Q: What surface of the bacterial copper chaperone CopZ does this nanobody cover?

The target is: MAITEETLKVRGMSCNHCKMAVEKALKNLPGVSGAEVDLAAATVKVTYDPGSTDREKITGAIDRAGYAVVE

The starting nanobody is: EVQLLESGGGLVQPGGSLRLSCAASGRTDSIVVMGWFRQAPGKGREFVATISYLGYAIYYGDSVKGRFTISRDNSKNTAYLQMNSLRAEDTAVYYCAAAERLSDDPYDESAYNYWGQGTQVTVSS

This is the structural model for those sequences.
Amino acid sequence: MAITEETLKVRGMSCNHCKMAVEKALKNLPGVSGAEVDLAAATVKVTYDPGSTDREKITGAIDRAGYAVVE
Amino acid sequence: EVQLLESGGGLVQPGGSLRLSCAASGRTDSIVVMGWFRQAPGKGREFVATISYLGYAIYYGDSVKGRFTISRDNSKNTAYLQMNSLRAEDTAVYYCAAAERLSDDPYDESAYNYWGQGTQVTVSS
């Protein structure tokens, strides 16, 4: 099963608490094995199993956590 | 700086419908969350609705749930409030609000960074 890595541009992350909240939300999502926020770049790098989750679920988790996934 | 401008208010009969719009301008890349509050004469400001950037989180005040629908169009930096089955108690000044992120308590005024000047909605026979 191929593990997928994606980098998402995310608006609203301004501090380490935001970083921890986003990373926690994503790591709690079934199928996500890694989540790494880069505050300076305003990005989130997510490593996940596409058989268990997908970009829509990942985007939804970030959006429900209160941050904006932008492209 | 962010500016929020409400429109669509007016006079409507009980049972009627009205659609409010809130256009954001200025530094709109600061906006993640958009919402609505209202204030009736002699009362405090009451939470109406809020919507996350992509709409995966939507919250309504108990008094409007099932009658009002919040939506947004991010390409226009605009939020909408569709108000159906209007009642006299819905009479208020409706304020657009916006925030840089969704709060743990989106029902509280302190969760919002930016505010419009308000638009009057009057429900009267």

A: It covers one side of a helix bearing Gly60 and Asp63, the following loop from Gly66 to Val70, and a neighbouring patch of Arg11, Gly12, Ser14 and Cys18. Numbering is sequential along each chain, with no antibody scheme. All structures here are modelled, and the effects on binding are computed from them rather than measured.

Q: What does Gly55Tyr do in the binder's CDR2?

A: Predicted affinity decreases sharply. Gly55 makes a backbone hydrogen bond to target Asp63, whereas the mutant cannot be placed reliably on CopZ. A large ring may not suit the space or the shape of this loop.

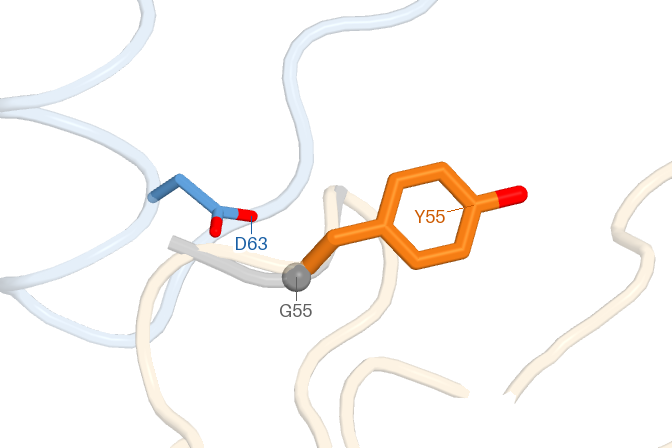
Gly55Tyr overlaid on the earlier pose near target Asp63, with the old side chain gray, the new one orange and target residues blue. Here and below, any dashes link polar atoms that lie close in one sampled model; the text follows the consensus of the predictions, so the two can differ.

Q: And Leu102Gly, in CDR3?

A: This mutant is expected to be a stronger binder and becomes the working design. Leucine's packing against target Gly66 goes, but the hydrogen bond between their backbones stays. That bond needs no side chain, and glycine may let the loop settle more comfortably around it.

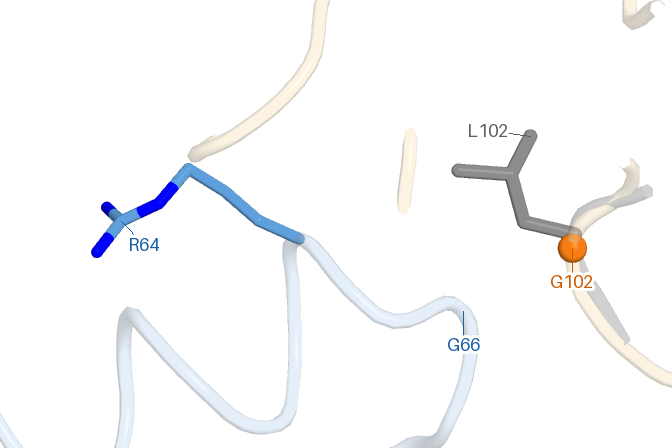
Leu102Gly beside target Arg64 and Gly66.

Q: What about a small side chain at position 55, with Gly55Ser?

A: A much weaker binder is expected. Glycine's backbone bond to target Asp63 gives way to an uncertain binding arrangement. Since even serine is costly, the loop probably needs glycine's tiny size or its unusual range of backbone angles.

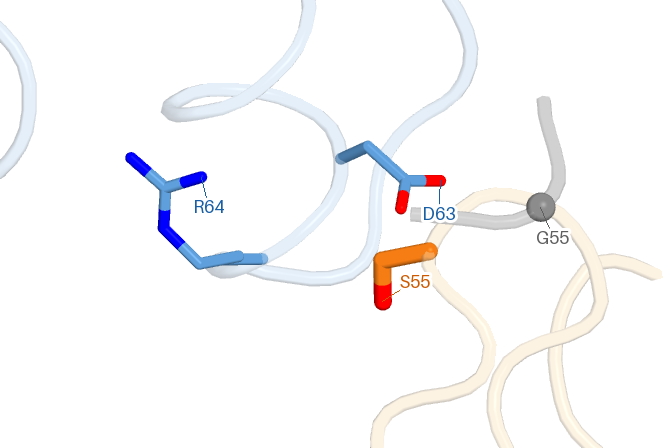
Gly55Ser near target Asp63 and Arg64.

Q: How does Tyr56His fare next door?

A: Predicted affinity is about the same, so tyrosine stays. Both residues rest against target Gly60 and Asp63 and bond to Asp63 through the backbone. The smaller ring seems sufficient to cover this part of the helix.

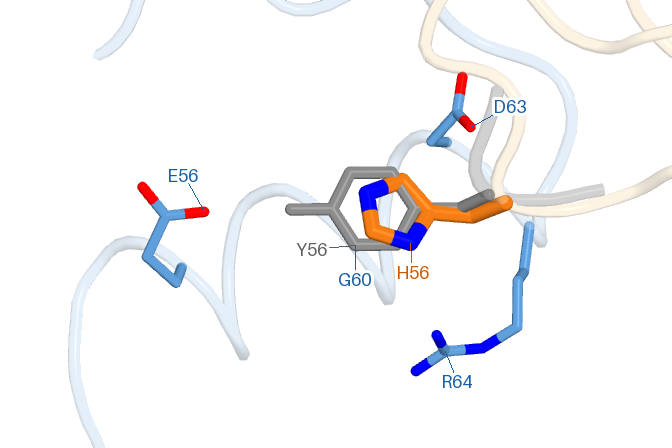
Tyr56His with target Glu56, Gly60, Asp63 and Arg64.

Q: What happens with Thr28Glu in CDR1?

A: Predicted affinity hardly moves, and the mutation is not kept. Threonine only grazes target Arg11, and glutamate finds no lasting partner. Placing a negative charge near an arginine does not guarantee a salt bridge.

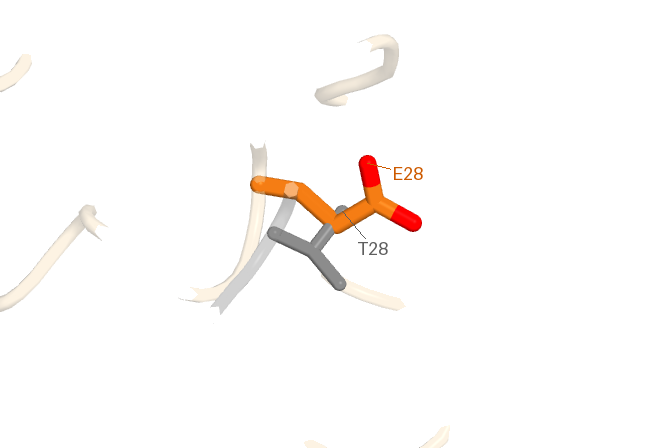
Thr28Glu, with no target residue close enough to be drawn.

Q: Back in CDR2, what does Ser52Tyr do?

A: It is expected to make a far weaker binder. Serine hydrogen-bonds to target Asp63, while the mutant has no dependable docked position. Tyrosine also has a hydroxyl, but carries it on a long, bulky ring that probably cannot fit the same spot.

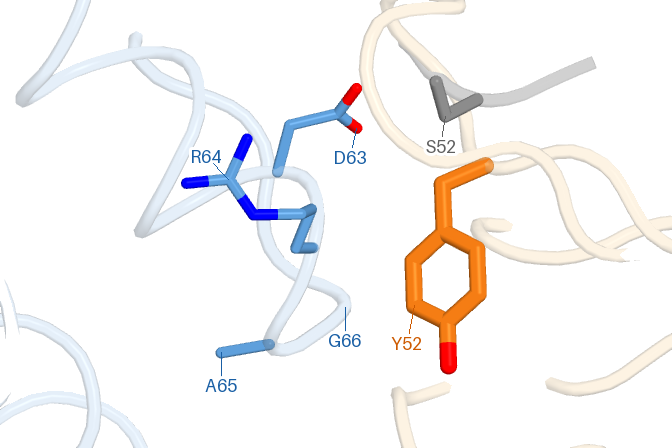
Ser52Tyr beside target Asp63, Arg64, Ala65 and Gly66.

Q: And removing that side chain, with Ser52Gly?

A: Predicted affinity again decreases steeply. Glycine has no hydroxyl to offer target Asp63, and no convincing complex emerges. This suggests that small size alone is not enough and that serine's hydrogen bond matters.

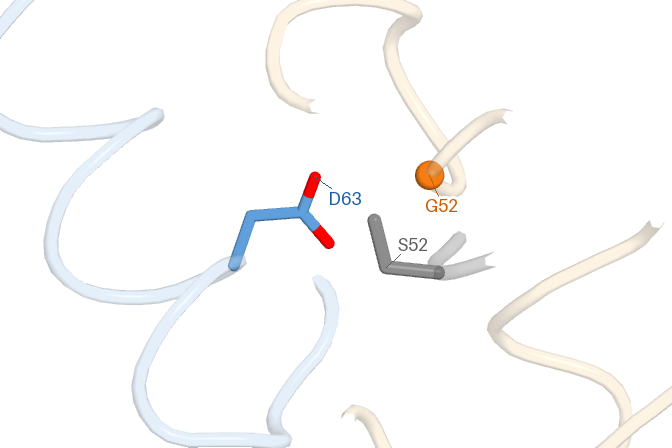
Ser52Gly next to target Asp63.

Q: What about Ser52His?

A: This too is expected to be a much weaker binder, so serine remains. Its bond to target Asp63 has no clear replacement, because the mutant's placement is uncertain. Histidine can donate a hydrogen bond, but its ring presumably has the wrong size or reach.

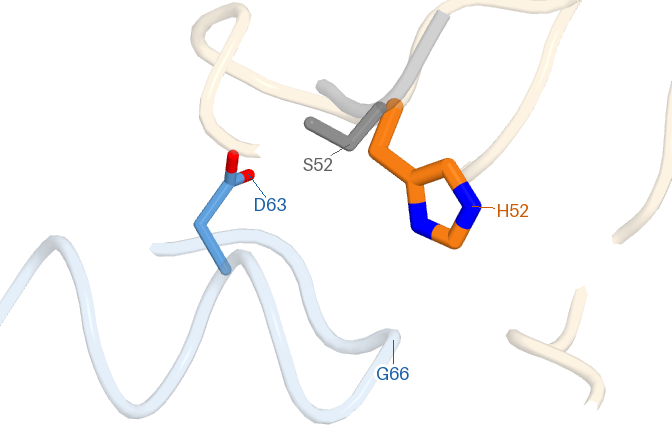
Ser52His overlaid on the earlier pose, with target Asp63 and Gly66.

Q: How does Val32Asp in CDR1 turn out?

A: There is a large decrease in predicted affinity. Valine nestles against target Arg11, Tyr67 and Ala68, while the mutant yields no trustworthy complex. Burying a charge on this largely nonpolar patch probably costs more than attraction to the arginine could repay.

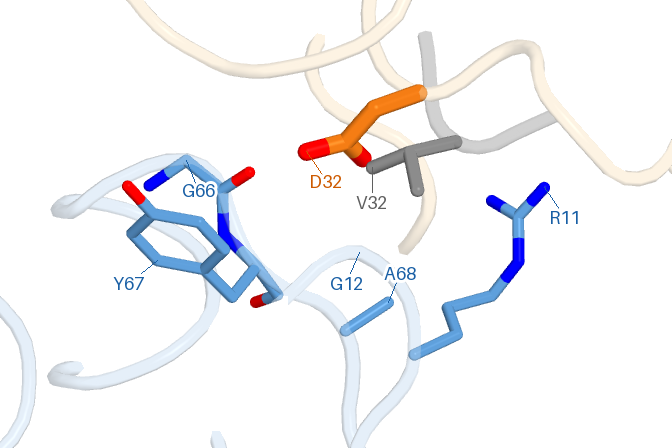
Val32Asp among target residues including Arg11, Tyr67 and Ala68.

Q: And Arg101Met in CDR3?

A: The mutant is expected to be a far weaker binder. Arginine hydrogen-bonds to the target's Gly12 backbone and Ser14, and lies against its Tyr67. Methionine keeps only a packing contact with Gly12. It is long and flexible, but seems a poor match for this partly polar site.

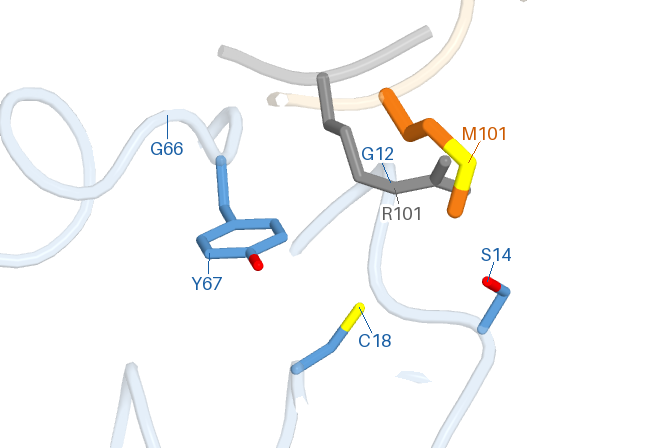
Arg101Met with target Gly12, Ser14, Cys18, Gly66 and Tyr67.

Q: What does the adjacent Glu100His do?

A: Predicted affinity increases, and His100 joins Gly102 in the working design. Both the old and new residues merely brush target Gly12, so the contacts do not explain the gain. Removing a negative charge or altering the loop's preferred shape might contribute.

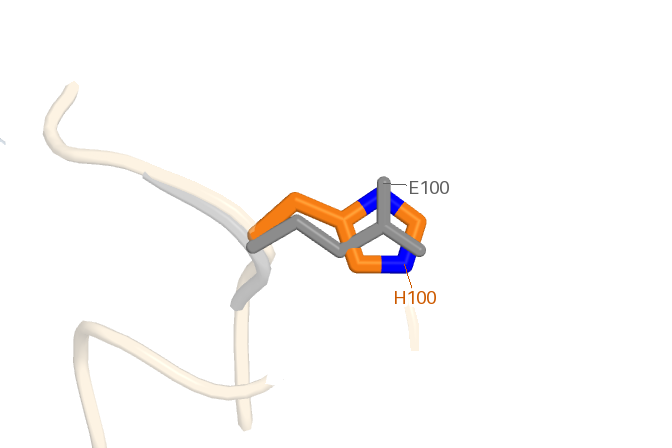
Glu100His, with no target residue near enough to be shown.

Q: What about Asp29Ser in CDR1?

A: Predicted affinity is essentially unchanged, and aspartate stays. Its backbone hydrogen bond to target Arg11 dwindles to a light touch with serine, and binder Ile31 also loses a backbone bond to Arg11. These bonds may add little overall, perhaps because water can replace them.

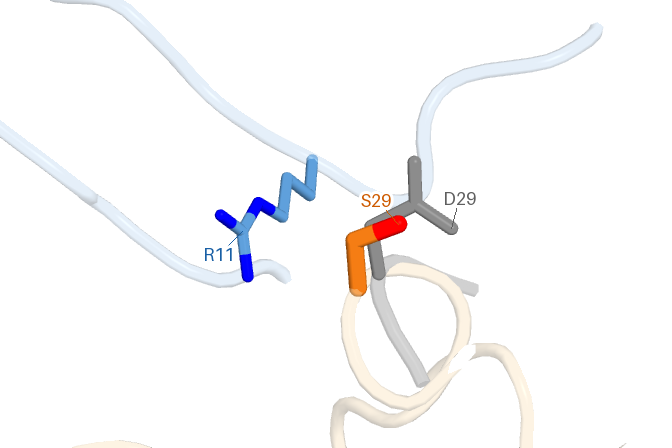
Asp29Ser beside target Arg11.

Q: How does Tyr53His in CDR2 compare?

A: It is expected to be a weaker binder and is set aside. In the working design, tyrosine lies against target Arg11, Ala68 and Val70. Histidine preserves the backbone bond to target Asp63 but packs only against Ala68, so its smaller, more polar ring probably covers too little.

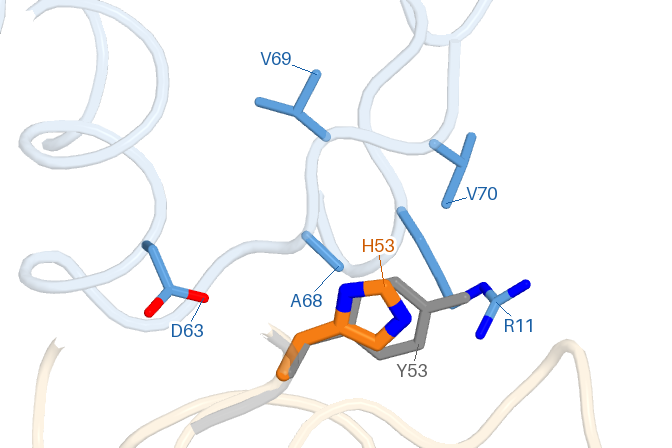
Tyr53His with target Arg11, Asp63, Ala68, Val69 and Val70.

Q: What does Gly55Ser do now that the binder carries His100?

A: Predicted affinity decreases heavily, as before. Glycine bonds through its backbone to target Asp63, and serine again leaves the docking unresolved. The change in CDR3 does not appear to relax the constraint in CDR2.

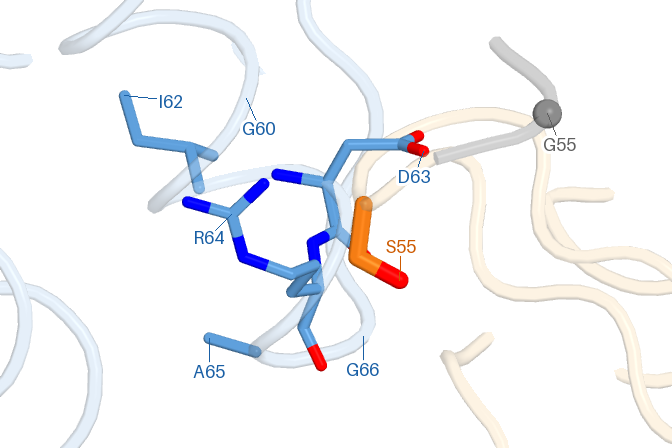
Gly55Ser overlaid on the earlier pose, near target residues including Gly60, Asp63 and Arg64.

Q: And Arg101Ile?

A: A much weaker binder is expected. Arginine bonds to target Gly12 and Ser14 and rests on Cys18 and Tyr67, whereas isoleucine gives no reliable complex. Its branched hydrocarbon side chain cannot form hydrogen bonds and may also fit badly.

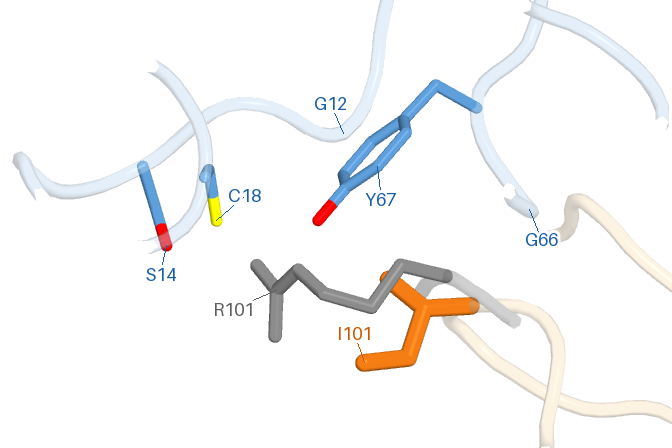
Arg101Ile near target Gly12, Ser14, Cys18, Gly66 and Tyr67.

Q: What happens with Arg101Gly?

A: Predicted affinity decreases, though less severely, and arginine stays. Its bonds and packing shrink to faint contacts with target Gly12, Gly66 and Tyr67. Target Arg11 also loses its bond to binder Ile31 and its packing with binder Val32. An empty site may be less disruptive than an ill-fitting nonpolar side chain.

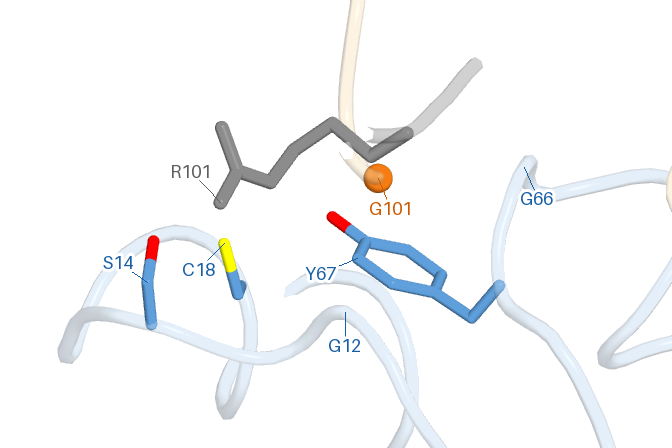
Arg101Gly beside target Gly12, Ser14, Cys18, Gly66 and Tyr67.

Q: What about Leu54Tyr in CDR2?

A: This mutant is expected to be a stronger binder, and it becomes the working design. Leucine packs against target Asp63 and bonds to it through the backbone. Tyrosine keeps both contacts, extends onto target Thr59 and Val69, and hydrogen-bonds to the Val69 backbone. The longer reach of its ring and hydroxyl seems to outweigh the loss of binder Gly55's bond to Asp63. That loss also suggests Gly55 matters more for its shape than for its bond.

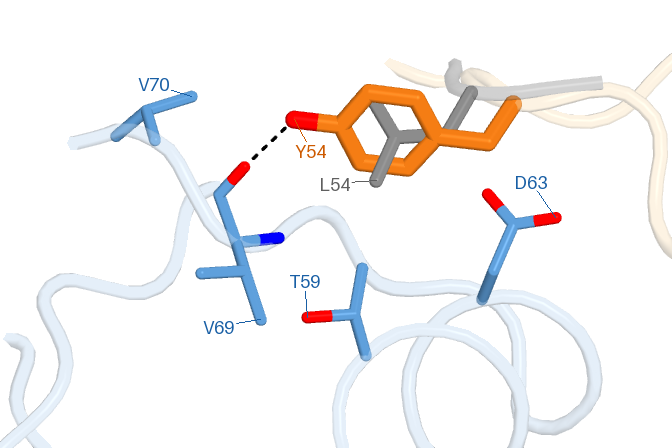
Leu54Tyr with target Thr59, Asp63, Val69 and Val70.

Q: How does Ser52Asn fare?

A: Predicted affinity decreases, so serine is retained. Serine's hydrogen bond to target Asp63 is replaced by one to that residue's backbone. Being polar and fairly compact may make asparagine less damaging than tyrosine, histidine or glycine, but it appears not to reproduce serine's geometry.

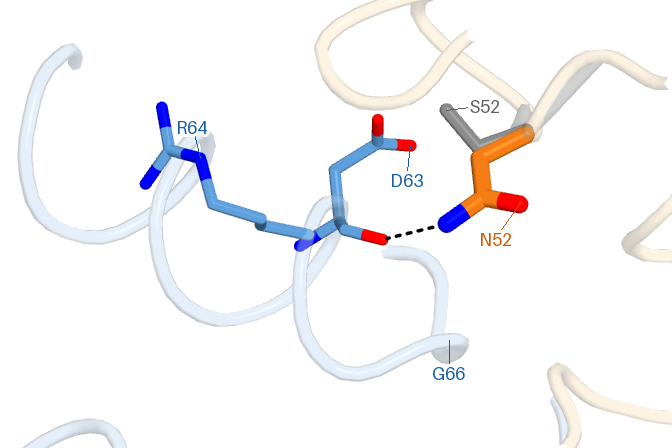
Ser52Asn near target Asp63, Arg64 and Gly66.

Q: And Arg101His?

A: Predicted affinity holds roughly level, and the working design keeps arginine. Histidine loses the hydrogen bonds to target Gly12 and Ser14, yet packs against Gly12, Cys18 and Tyr67. Those bonds therefore seem replaceable. A flat, polar group lying against Tyr67 may be what arginine and histidine supply and methionine, isoleucine and glycine lack.

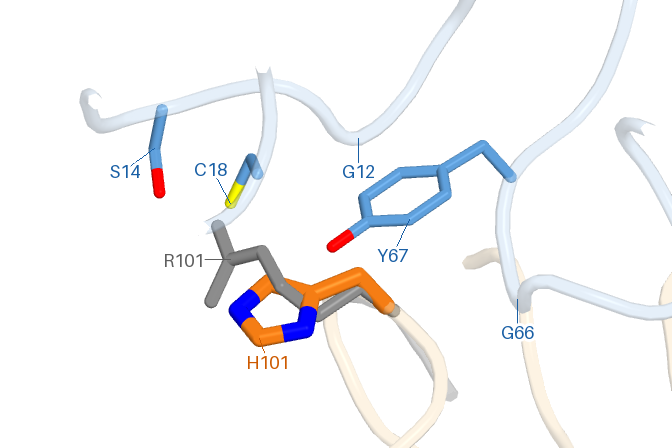
Arg101His among target Gly12, Ser14, Cys18, Gly66 and Tyr67.

Q: Which design comes out best overall?

A: The one combining Leu54Tyr, Glu100His and Leu102Gly. It is expected to be a far stronger binder than the starting nanobody, and its interface is modelled with confidence.

Its sequence is: EVQLLESGGGLVQPGGSLRLSCAASGRTDSIVVMGWFRQAPGKGREFVATISYYGYAIYYGDSVKGRFTISRDNSKNTAYLQMNSLRAEDTAVYYCAAAHRGSDDPYDESAYNYWGQGTQVTVSS

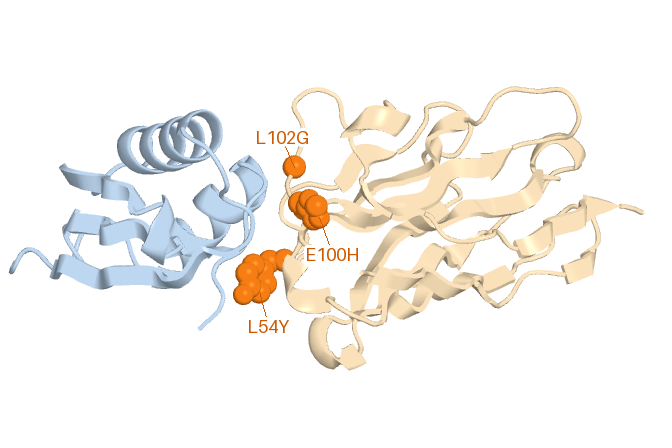
The whole final complex, with the target pale blue, the binder pale orange and the side chains that differ from the start as orange spheres.

Q: What does this target want from a binder, then?

A: The predictions favor a CDR2 fitted closely around target Asp63, with serine's small hydrogen-bond donor at binder position 52 and glycine at 55. Rings cover the surrounding surface: tyrosine at 53 against target Ala68, tyrosine at 54 reaching target Thr59 and Val69, and tyrosine or histidine at 56 on the helix.

Elsewhere in the binder, they favor nonpolar valine at 32 and arginine or histidine at 101, both against target Tyr67. Glycine at 102 suffices for the backbone bond to target Gly66, and histidine is preferred to glutamate at 100 for unclear reasons. Positions 28 and 29 seem to matter less. The changes to avoid, as modelled, are adding a side chain at 55, enlarging or removing the one at 52, shrinking the ring at 53, burying a negative charge at 32, and putting an aliphatic residue or glycine at 101.